# A nanobody against a DUF2795 domain-containing protein

The target is a DUF2795 domain-containing protein from an Armatimonadota bacterium.

Target sequence: MGGGFGAFLAHSNIVNFIKDVDFPCSKQDLINHAEDHNAPQKIIEALEKLPDKEYTSIADVTENMVKSKV

Starting nanobody, numbered sequentially: QVQLVESGGGLVQAGGSLRLSCAASGYTGGIIIAGWFRQAPGKEREGVAAMDILFDEPLYADSVKGRFTISRDKGKNTVYLQMDSLKPEDTATYYCAALSLLRSGRFKTHWGQGTQVTVSS

The predicted pose of the binder on its target:
């Protein structure tokens, strides 16, 4: 696990499946992109729970996903 | 800006247990991973355990698997490290850390101040 989160990031799925999305985009755009990249169903289900809004960056997506889970 | 505050360190006999806590405050909405690192004198800092905040999926260093457990309390923005079957070689300063994904797409690691864990033989 080294001196930073590098190894864990290589293991993390959410960023890998939506990083290359063209922003701004819709929730459905995120879902389609993740499916095209063979995202696990848990990722798809998490994206489906997002609010229907325009997303402006990957950070905007992840912040909303964290808020929805809590 | 994120502040991380560790607690729970101390002196314990080999074979004993400690539970570390890390409370996060400030703007925490960008945090995607939280975890624990440790550093003994004269050694490089090494990762101990980390957890994906979205899915609560842990990852452990091989040296602590089966002995340490990372968990979190979603309602309190707090991450825990339960350390069981402690050995003298677990002696180190333990740091809580959190990884934020910034709006630019870059990552930023936030570090706590560290808490000392000393395991006597």
């Amino acid at each position: 696990m080294g001196g930073g989160f590098g190894a864990f990031l290589a293991h993390s799925n959410i960023v890998n499946f939506i990083k290359d999305v063209d922003f701004p985009c819709s929730k459905q755009d995120l879902i389609n992109h993740a499916e095209d990249h063979n995202a696990p169903q848990k990722i798809i289900e998490a994206l489906e729970k997002l609010p229907d809004k325009e997303y402006t960056s990957i950070a905007d997506v992840t912040e909303n996903m964290v808020k929805s889970k809590v | 800006q994120v502040q991380l505050v560790e607690s729970g360190g101390g002196l314990v006999q080999a074979g004993g247990s400690l539970r570390l806590s890390c409370a996060a405050s400030g703007y925490t909405g960008g945090i995607i991973i939280a975890g624990w690192f440790r550093q003994a004198p004269g050694k490089e800092r090494e990762g101990v355990a980390a957890m994906d905040i979205l899915f609560d999926e842990p990852l452990y260093a091989d040296s602590v698997k089966g002995r340490f457990t990372i968990s979190r309390d979603k309602g309190k923005n707090t991450v825990y490290l339960q350390m069981d079957s402690l050995k003298p070689e677990d002696t180190a300063t333990y740091y809580c850390a959190a990884l934020s994904l910034l709006r630019s797409g870059r990552f930023k690691t936030h570090w706590g101040q560290g808490t000392q864990v000393t395991v006597s033989s």

All structures and binding changes described here come from computed predictions of the interface, not from measurements.

## CDR1 and CDR2 against the target's helices

The first candidate carries I32P+A97K. In the binder, Ile32 of CDR1 grazes target Val15 and Thr62, while Ala97 of CDR3 rests on target Phe5. This variant's predicted binding falls short of the starting design's, and the mutations are dropped. No reliable pose emerges. Lysine may be too long and polar beside the phenyl ring, or proline may distort CDR1.

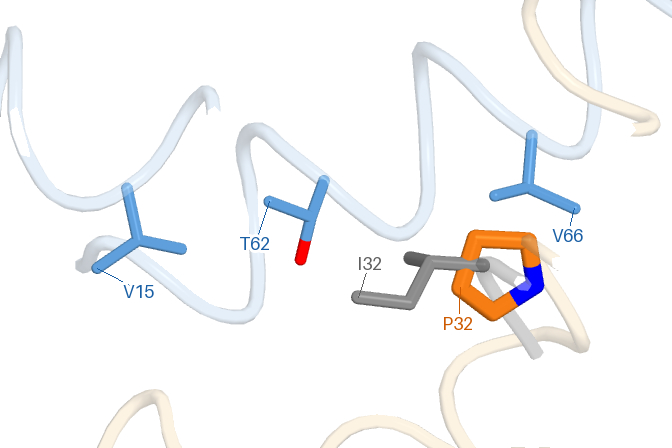
The I32P site near target Val15, Thr62 and Val66, with the old side chain gray, the new one orange and target residues blue. Each close-up shows one of several predicted models, with close polar atoms joined by dashes; some don't hold up in repeat predictions, and the text doesn't count them.

Next comes G29A+F55I. Gly29 of CDR1 lies just within reach of target Glu63, and Phe55 of CDR2 covers target Lys42, Ile43 and Ala46. The binder with these mutations is predicted to outbind the starting design and becomes the best design so far. Ala29 brushes target Thr62, Glu63 and Val66, Ile55 keeps Lys42 and Ile43, and binder Leu54 gains packing against Thr62. The added methyl or the more compact residue 55 may let the loops sit closer.

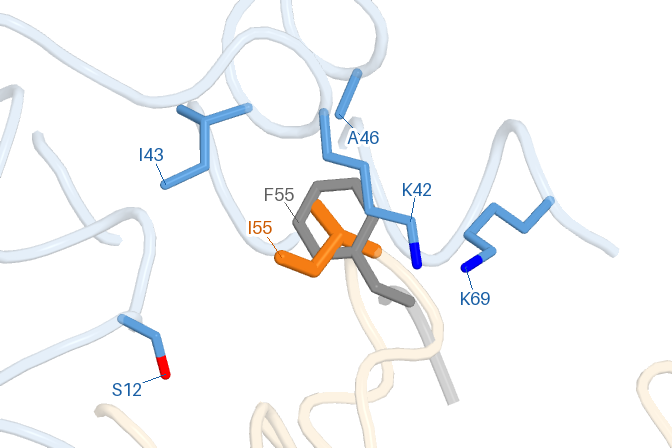
F55I beside target Lys42, Ile43 and Ala46.

In G35N+D52E+L54K, Gly35 of CDR1 skims target Phe5, and Asp52 of CDR2 hydrogen-bonds to target Asn13. Leu54 nestles against target Ile14, Thr62 and Met65, its backbone bonding to Lys69. The predicted verdict on binding is strongly unfavorable. The variant cannot be placed with confidence, perhaps because lysine brings a charge into a largely nonpolar site near another lysine.

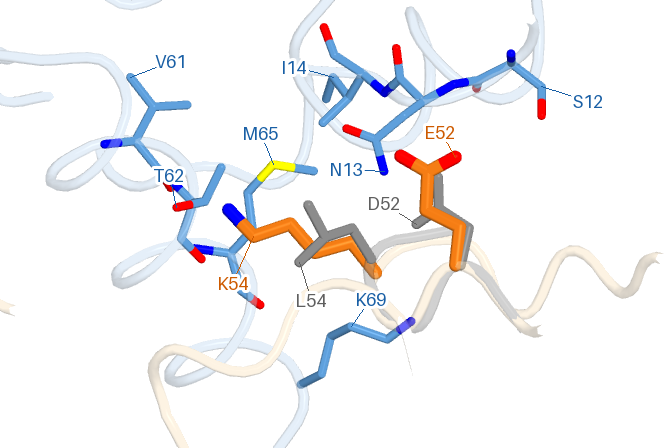
L54K and D52E near target Asn13, Ile14, Met65 and Lys69, with the variant laid onto the earlier design's pose.

## Around the target's Phe5, Phe8 and Ser12

A29L+I33M+D52N alters the lightly engaged Ala29, the Asp52 that bonds to target Asn13, and Ile33 of CDR1, which lies on target Phe5, Phe8 and Leu9. Under these mutations, predicted binding is better, and all three are carried forward.

Leu29 packs against target Glu63, Val66 and Lys67, while Met33 retains isoleucine's partners. Asn52 hydrogen-bonds to both the side chain and backbone of target Ser12, which binder Glu57 now also engages. In CDR3, Leu101 trades target Ala59 for Thr62, and Phe107 loses Leu9. The gain plausibly reflects leucine's reach and an amide that can both donate and accept hydrogen bonds, though their shares are unknown.

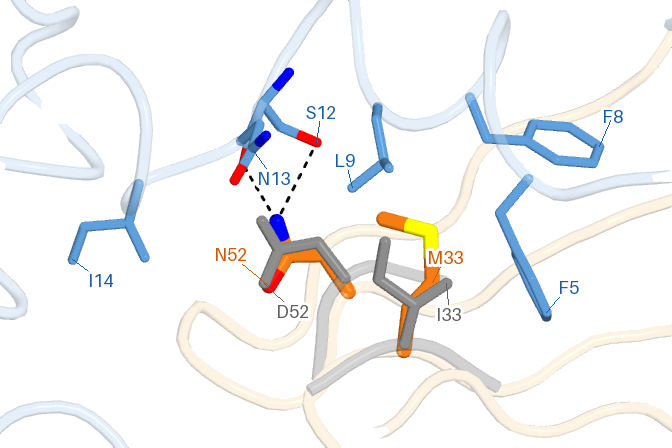
I33M and D52N with target Phe5, Phe8, Leu9 and Ser12.

N52T+D56Y+A98S replaces Asn52, bonded to target Ser12; Asp56 of CDR2, salt-bridged to target Lys69; and Ala98 of CDR3, at the fringe of target Phe5. Given these mutations, the binder is expected to bind worse than the best design so far. Thr52 only grazes Ser12, Tyr56 only grazes Lys42 and Lys69, and binder Glu57 loses its hydrogen bond. New packing between binder Leu59 and target His11 apparently cannot repay the lost polar pairings.

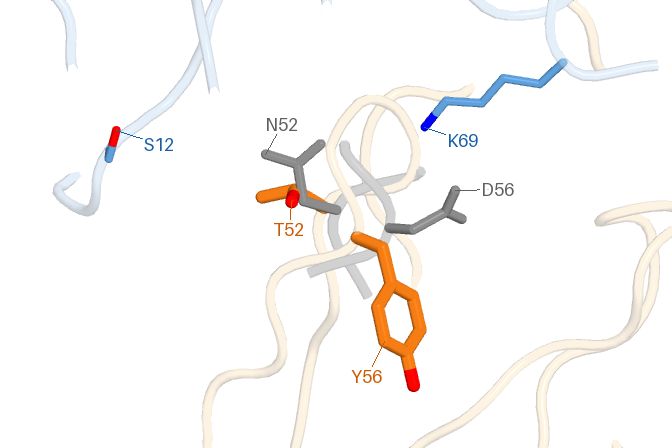
D56Y and N52T beside target Lys69 and Ser12.

The candidate A50H+I55T+A97Y changes Ala50 of CDR2, which sits against target Phe5 and Phe8; Ala97, also against Phe5; and Ile55, on target Lys42 and Ile43. All told, the variant is predicted to bind far more weakly. It adopts a different pose, with His50 at target Thr62 and Glu63, Tyr97 on Val66 and Thr55 near Asn16. The two alanines probably leave room for the target's phenyl rings that larger residues take away.

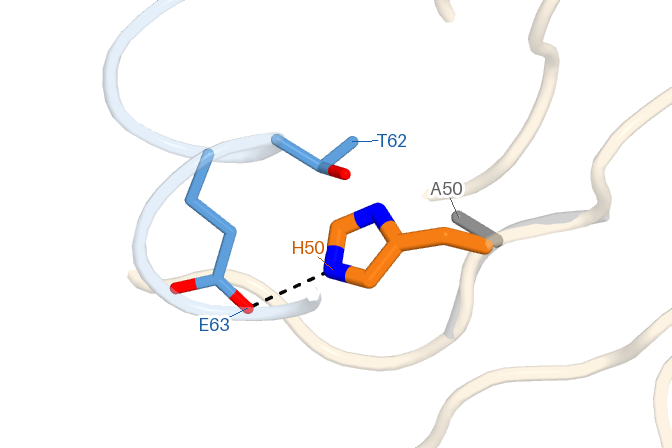
A50H with target Thr62 and Glu63, the old binder laid onto the new pose.

## CDR1 and CDR3 along the helix bearing Thr62

In I53L+A97L+L101F, Ile53 of CDR2 is marginally in contact with target Lys69, Ala97 meets target Phe5, and Leu101 of CDR3 leans on target Ile58 and Thr62. This variant's computed binding falls far below that of the best design so far. Phe101 reaches target Val15, Ile58 and Ala59, and Leu97 still meets Phe5, but binder Tyr27, Ile32 and Met33 lose packing on Glu63, Thr62 and Phe5, respectively. One of the larger side chains may be levering CDR1 away; this candidate alone cannot show which.

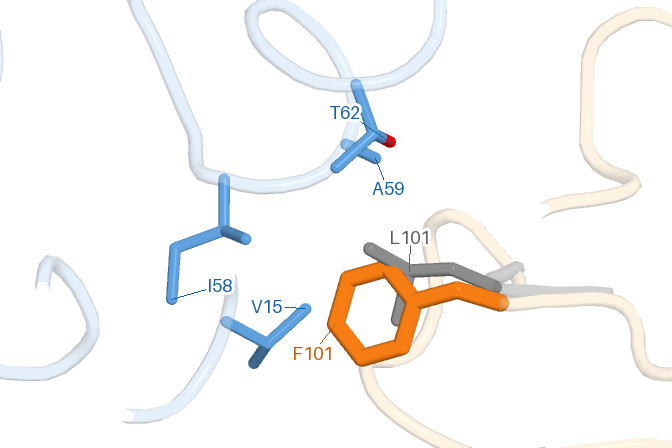
L101F among target Val15, Ile58, Ala59 and Thr62.

L29F+L59Y+L102V exchanges three leucines. Leu29 lies along target Glu63, Val66 and Lys67, Leu59 of CDR2 contacts target Phe8, and Leu102 of CDR3 skims target Ala59. The binder with these mutations is predicted to underperform by a wide margin. It has no dependable pose, so it is only an inference that rigid rings fit poorly at 29 or 59.

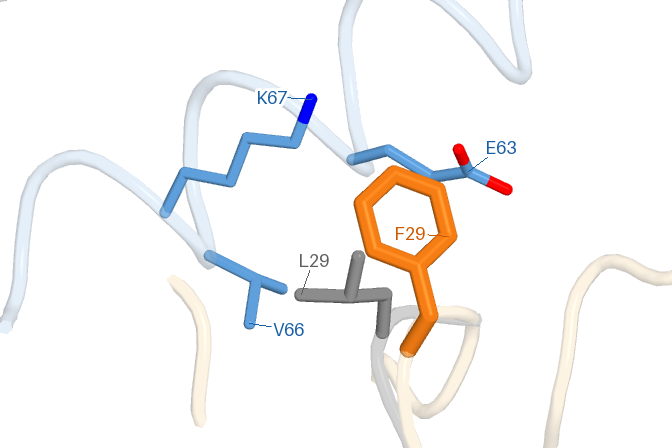
L29F near target Glu63, Val66 and Lys67, with the variant laid onto the earlier design's pose.

L29N+L99Y+L102R again changes Leu29 and Leu102, along with Leu99 of CDR3, which packs against target Phe5 and Leu9. Here the modelled verdict on binding is unfavorable. Tyr99 keeps both partners and Arg102 stays peripheral, but Asn29 merely brushes the helix, and binder Tyr27 loses its packing on Glu63. Asparagine resembles leucine in shape, yet its polar end probably suits Val66 and the neighboring side-chain stems less well.

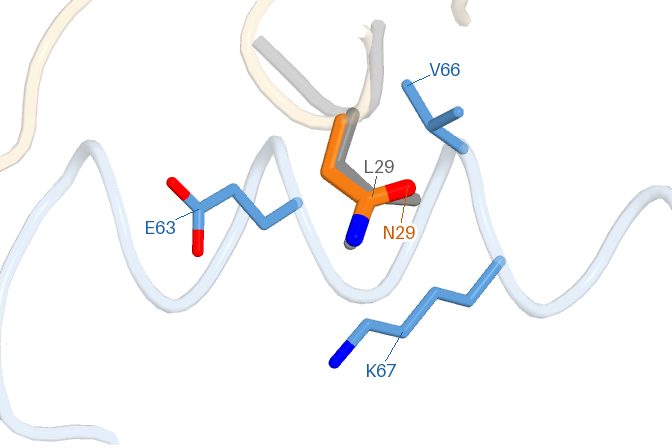
L29N beside target Glu63, Val66 and Lys67.

L54Q+L101Y+F107M involves Leu54, set against target Ile14, Thr62 and Met65; Leu101, on target Ile58 and Thr62; and Phe107 of CDR3, loosely adjoining target Asn13 and Val15. Under these mutations, predicted binding is much worse, and no convincing pose is found. Like lysine before it, glutamine at 54 may bury polar atoms where hydrocarbon is preferred, although the other mutations could contribute.

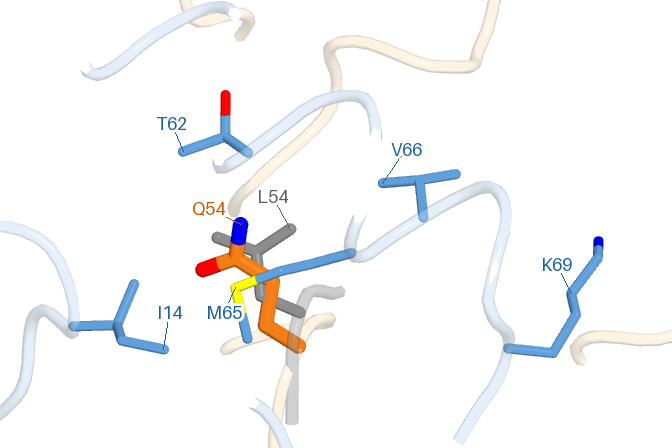
The L54Q site with target Ile14, Thr62, Met65, Val66 and Lys69.

L29G+N52R+L99G takes Leu29 off the helix around target Val66, Asn52 off target Ser12, and Leu99 off target Phe5 and Leu9. With these mutations, the binder will likely bind far worse, according to the prediction. Its placement is uncertain. Glycines remove two packing side chains and loosen the loops, while arginine is probably too long to reproduce asparagine's hydrogen bonds.

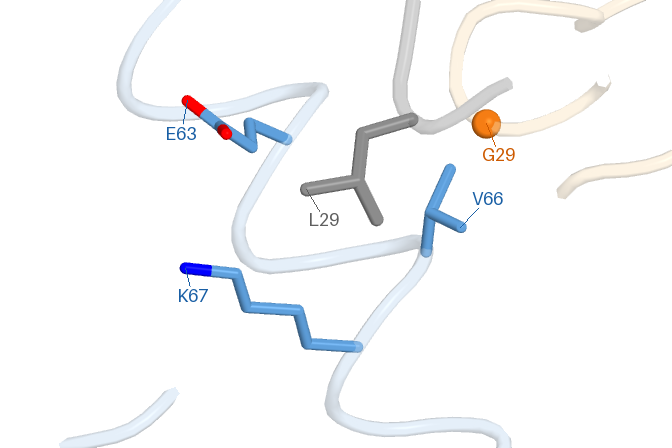
The L29G site beside target Glu63, Val66 and Lys67.

## The loops facing Lys42, Lys69 and Phe5

I55L+D56G changes adjacent CDR2 residues: Ile55, on target Lys42 and Ile43, and Asp56, paired with target Lys69. Overall, the variant is predicted to bind more weakly than the best design so far. Leu55 keeps both contacts and adds target Ser12, whereas Gly56 makes no lasting contact. The missing salt bridge is the likelier cause, in keeping with the earlier result for tyrosine at 56.

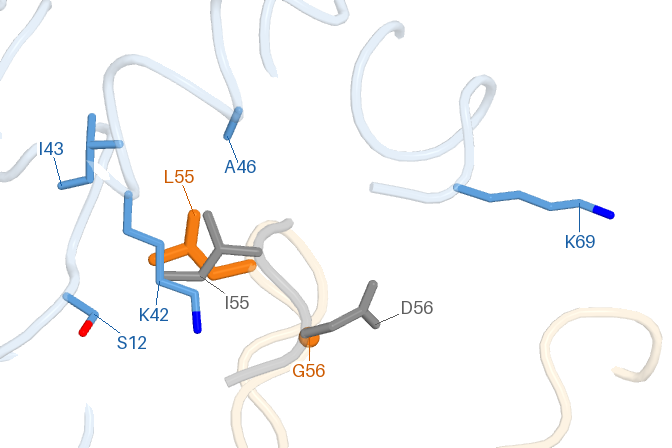
I55L and D56G near target Ser12, Lys42, Ile43 and Lys69.

In I32H+A34F+I53E, Ile32 packs against target Thr62, Ala34 of CDR1 grazes target Phe5, and Ile53 grazes target Lys69. This variant's predicted binding trails the best design so far by a long way. Without a trustworthy pose, the cause stays open. Glutamate's proximity to a lysine does not rescue the combination, and the rings at 32 and 34 may disturb CDR1.

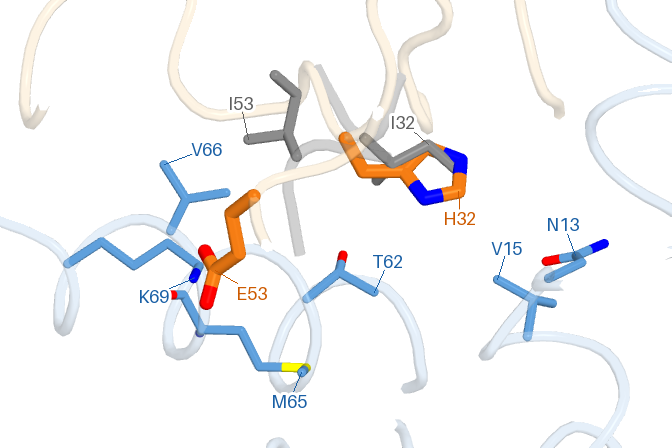
I32H and I53E near target Val15, Thr62 and Lys69, with the variant laid onto the earlier design's pose.

I31S+D56E+L99N alters Ile31 of CDR1, lightly touching target Val66; Asp56, bridged to target Lys69; and Leu99, against target Phe5 and Leu9. The binder with these mutations is expected to underperform severely. No pose is well supported. Glutamate preserves the charge at 56, so suspicion falls more on the loss of nonpolar side chains, especially at 99, though the longer acid could also fit badly.

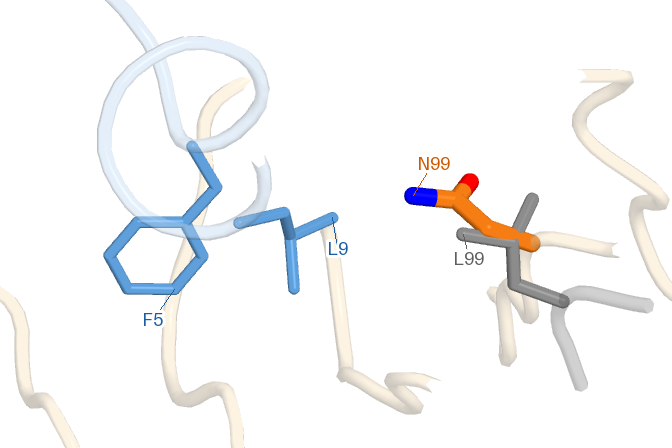
The L99N site beside target Phe5 and Leu9.

## CDR3 and the target's N-terminal region

A34M+L101F+F107Y replaces Ala34, at the edge of target Phe5; Leu101, on target Ile58 and Thr62; and Phe107, loosely beside target Asn13 and Val15. The predicted verdict on binding is favorable, and this candidate becomes the best design so far.

Met34 still only grazes Phe5, but Phe101 spans target Val15, Ile58 and Ala59. Tyr107 packs on target Gly2 and hydrogen-bonds to Asn13, a bond that phenylalanine's side chain cannot make. Binder Leu99 and Thr109 also engage Gly2, while Tyr27 and Trp111 lose packing on target Glu63 and Gly3. A fuller CDR3 contact plausibly explains the gain. Because L101F appears here too, the earlier loss with I53L+A97L+L101F more likely traces to its companions.

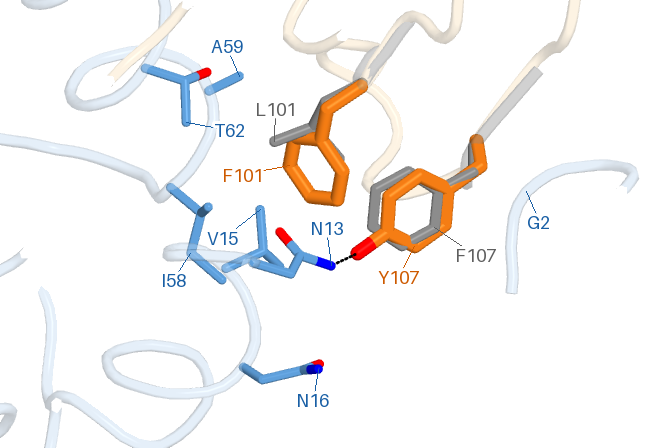
L101F and F107Y with target Gly2, Asn13, Val15, Ile58 and Ala59.

R103G+R106N+Y107K lies wholly in CDR3. Arg103 rests on target Ala59 and salt-bridges to Glu63, Arg106 has no regular partner, and Tyr107 engages target Gly2 and Asn13. Under these mutations, computed binding is much worse. Gly103 and Asn106 make no persistent contacts, and Lys107 meets target Leu9 instead. Binder Tyr27 loses its hydrogen bond to Glu63, and Leu29 loses Val66 and Lys67. Removing the salt bridge may loosen the hold on that whole helix, with the lost tyrosine contacts adding to the cost.

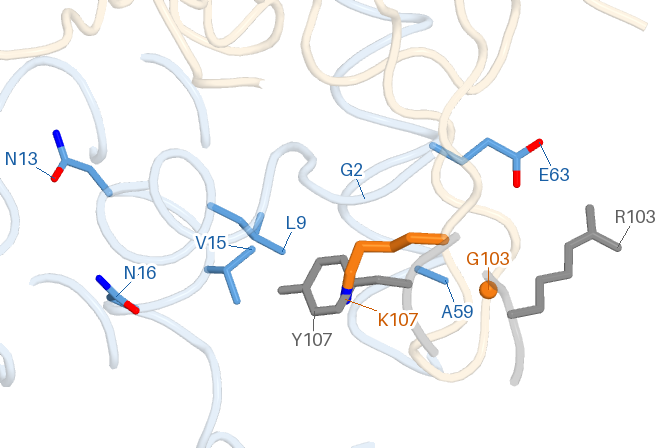
Y107K and R103G near target Gly2, Leu9, Asn13, Ala59 and Glu63.

## The interface as a whole

The best design overall carries G29L+I33M+A34M+D52N+F55I+L101F+F107Y. It is predicted to bind far better than the starting nanobody, with a confidently modelled interface.

Final sequence: QVQLVESGGGLVQAGGSLRLSCAASGYTLGIIMMGWFRQAPGKEREGVAAMNILIDEPLYADSVKGRFTISRDKGKNTVYLQMDSLKPEDTATYYCAALSFLRSGRYKTHWGQGTQVTVSS

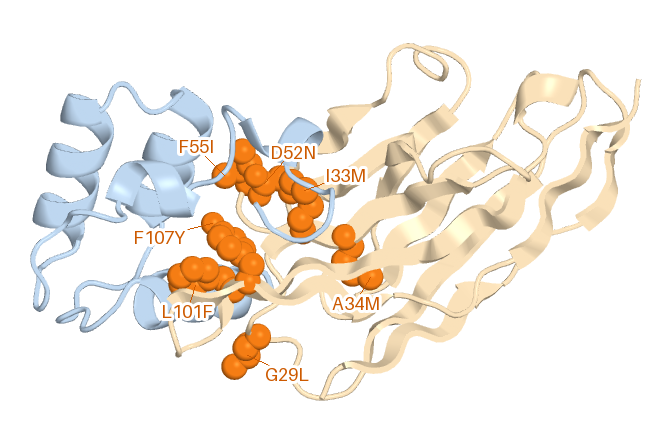
The final complex, with the target pale blue, the binder pale orange and side chains that differ from the start as orange spheres.

Since every candidate combines mutations, the preferences at single positions remain inferences. The predictions favor a nonpolar cradle for target Phe5, Phe8 and Leu9, built from binder Met33, Phe37, Leu59 and Leu99, with small alanines at 50 and 97. Along the target's helices, they favor leucine at 29 against Val66, isoleucine at 32 against Thr62, leucine at 54 against Thr62 and Met65, isoleucine at 55 against Lys42 and Ile43, and phenylalanine at 101 over Val15, Ile58 and Ala59.

Around this packing, the favored polar pairs are binder Asn52 with target Ser12, Tyr107 with Asn13, Asp56 with Lys69, and Arg103 with Glu63. The predictions argue against bulk at 50 or 97, polar replacements for the leucines at 29, 54 and 99, long charged side chains at 52, and the removal of either salt bridge.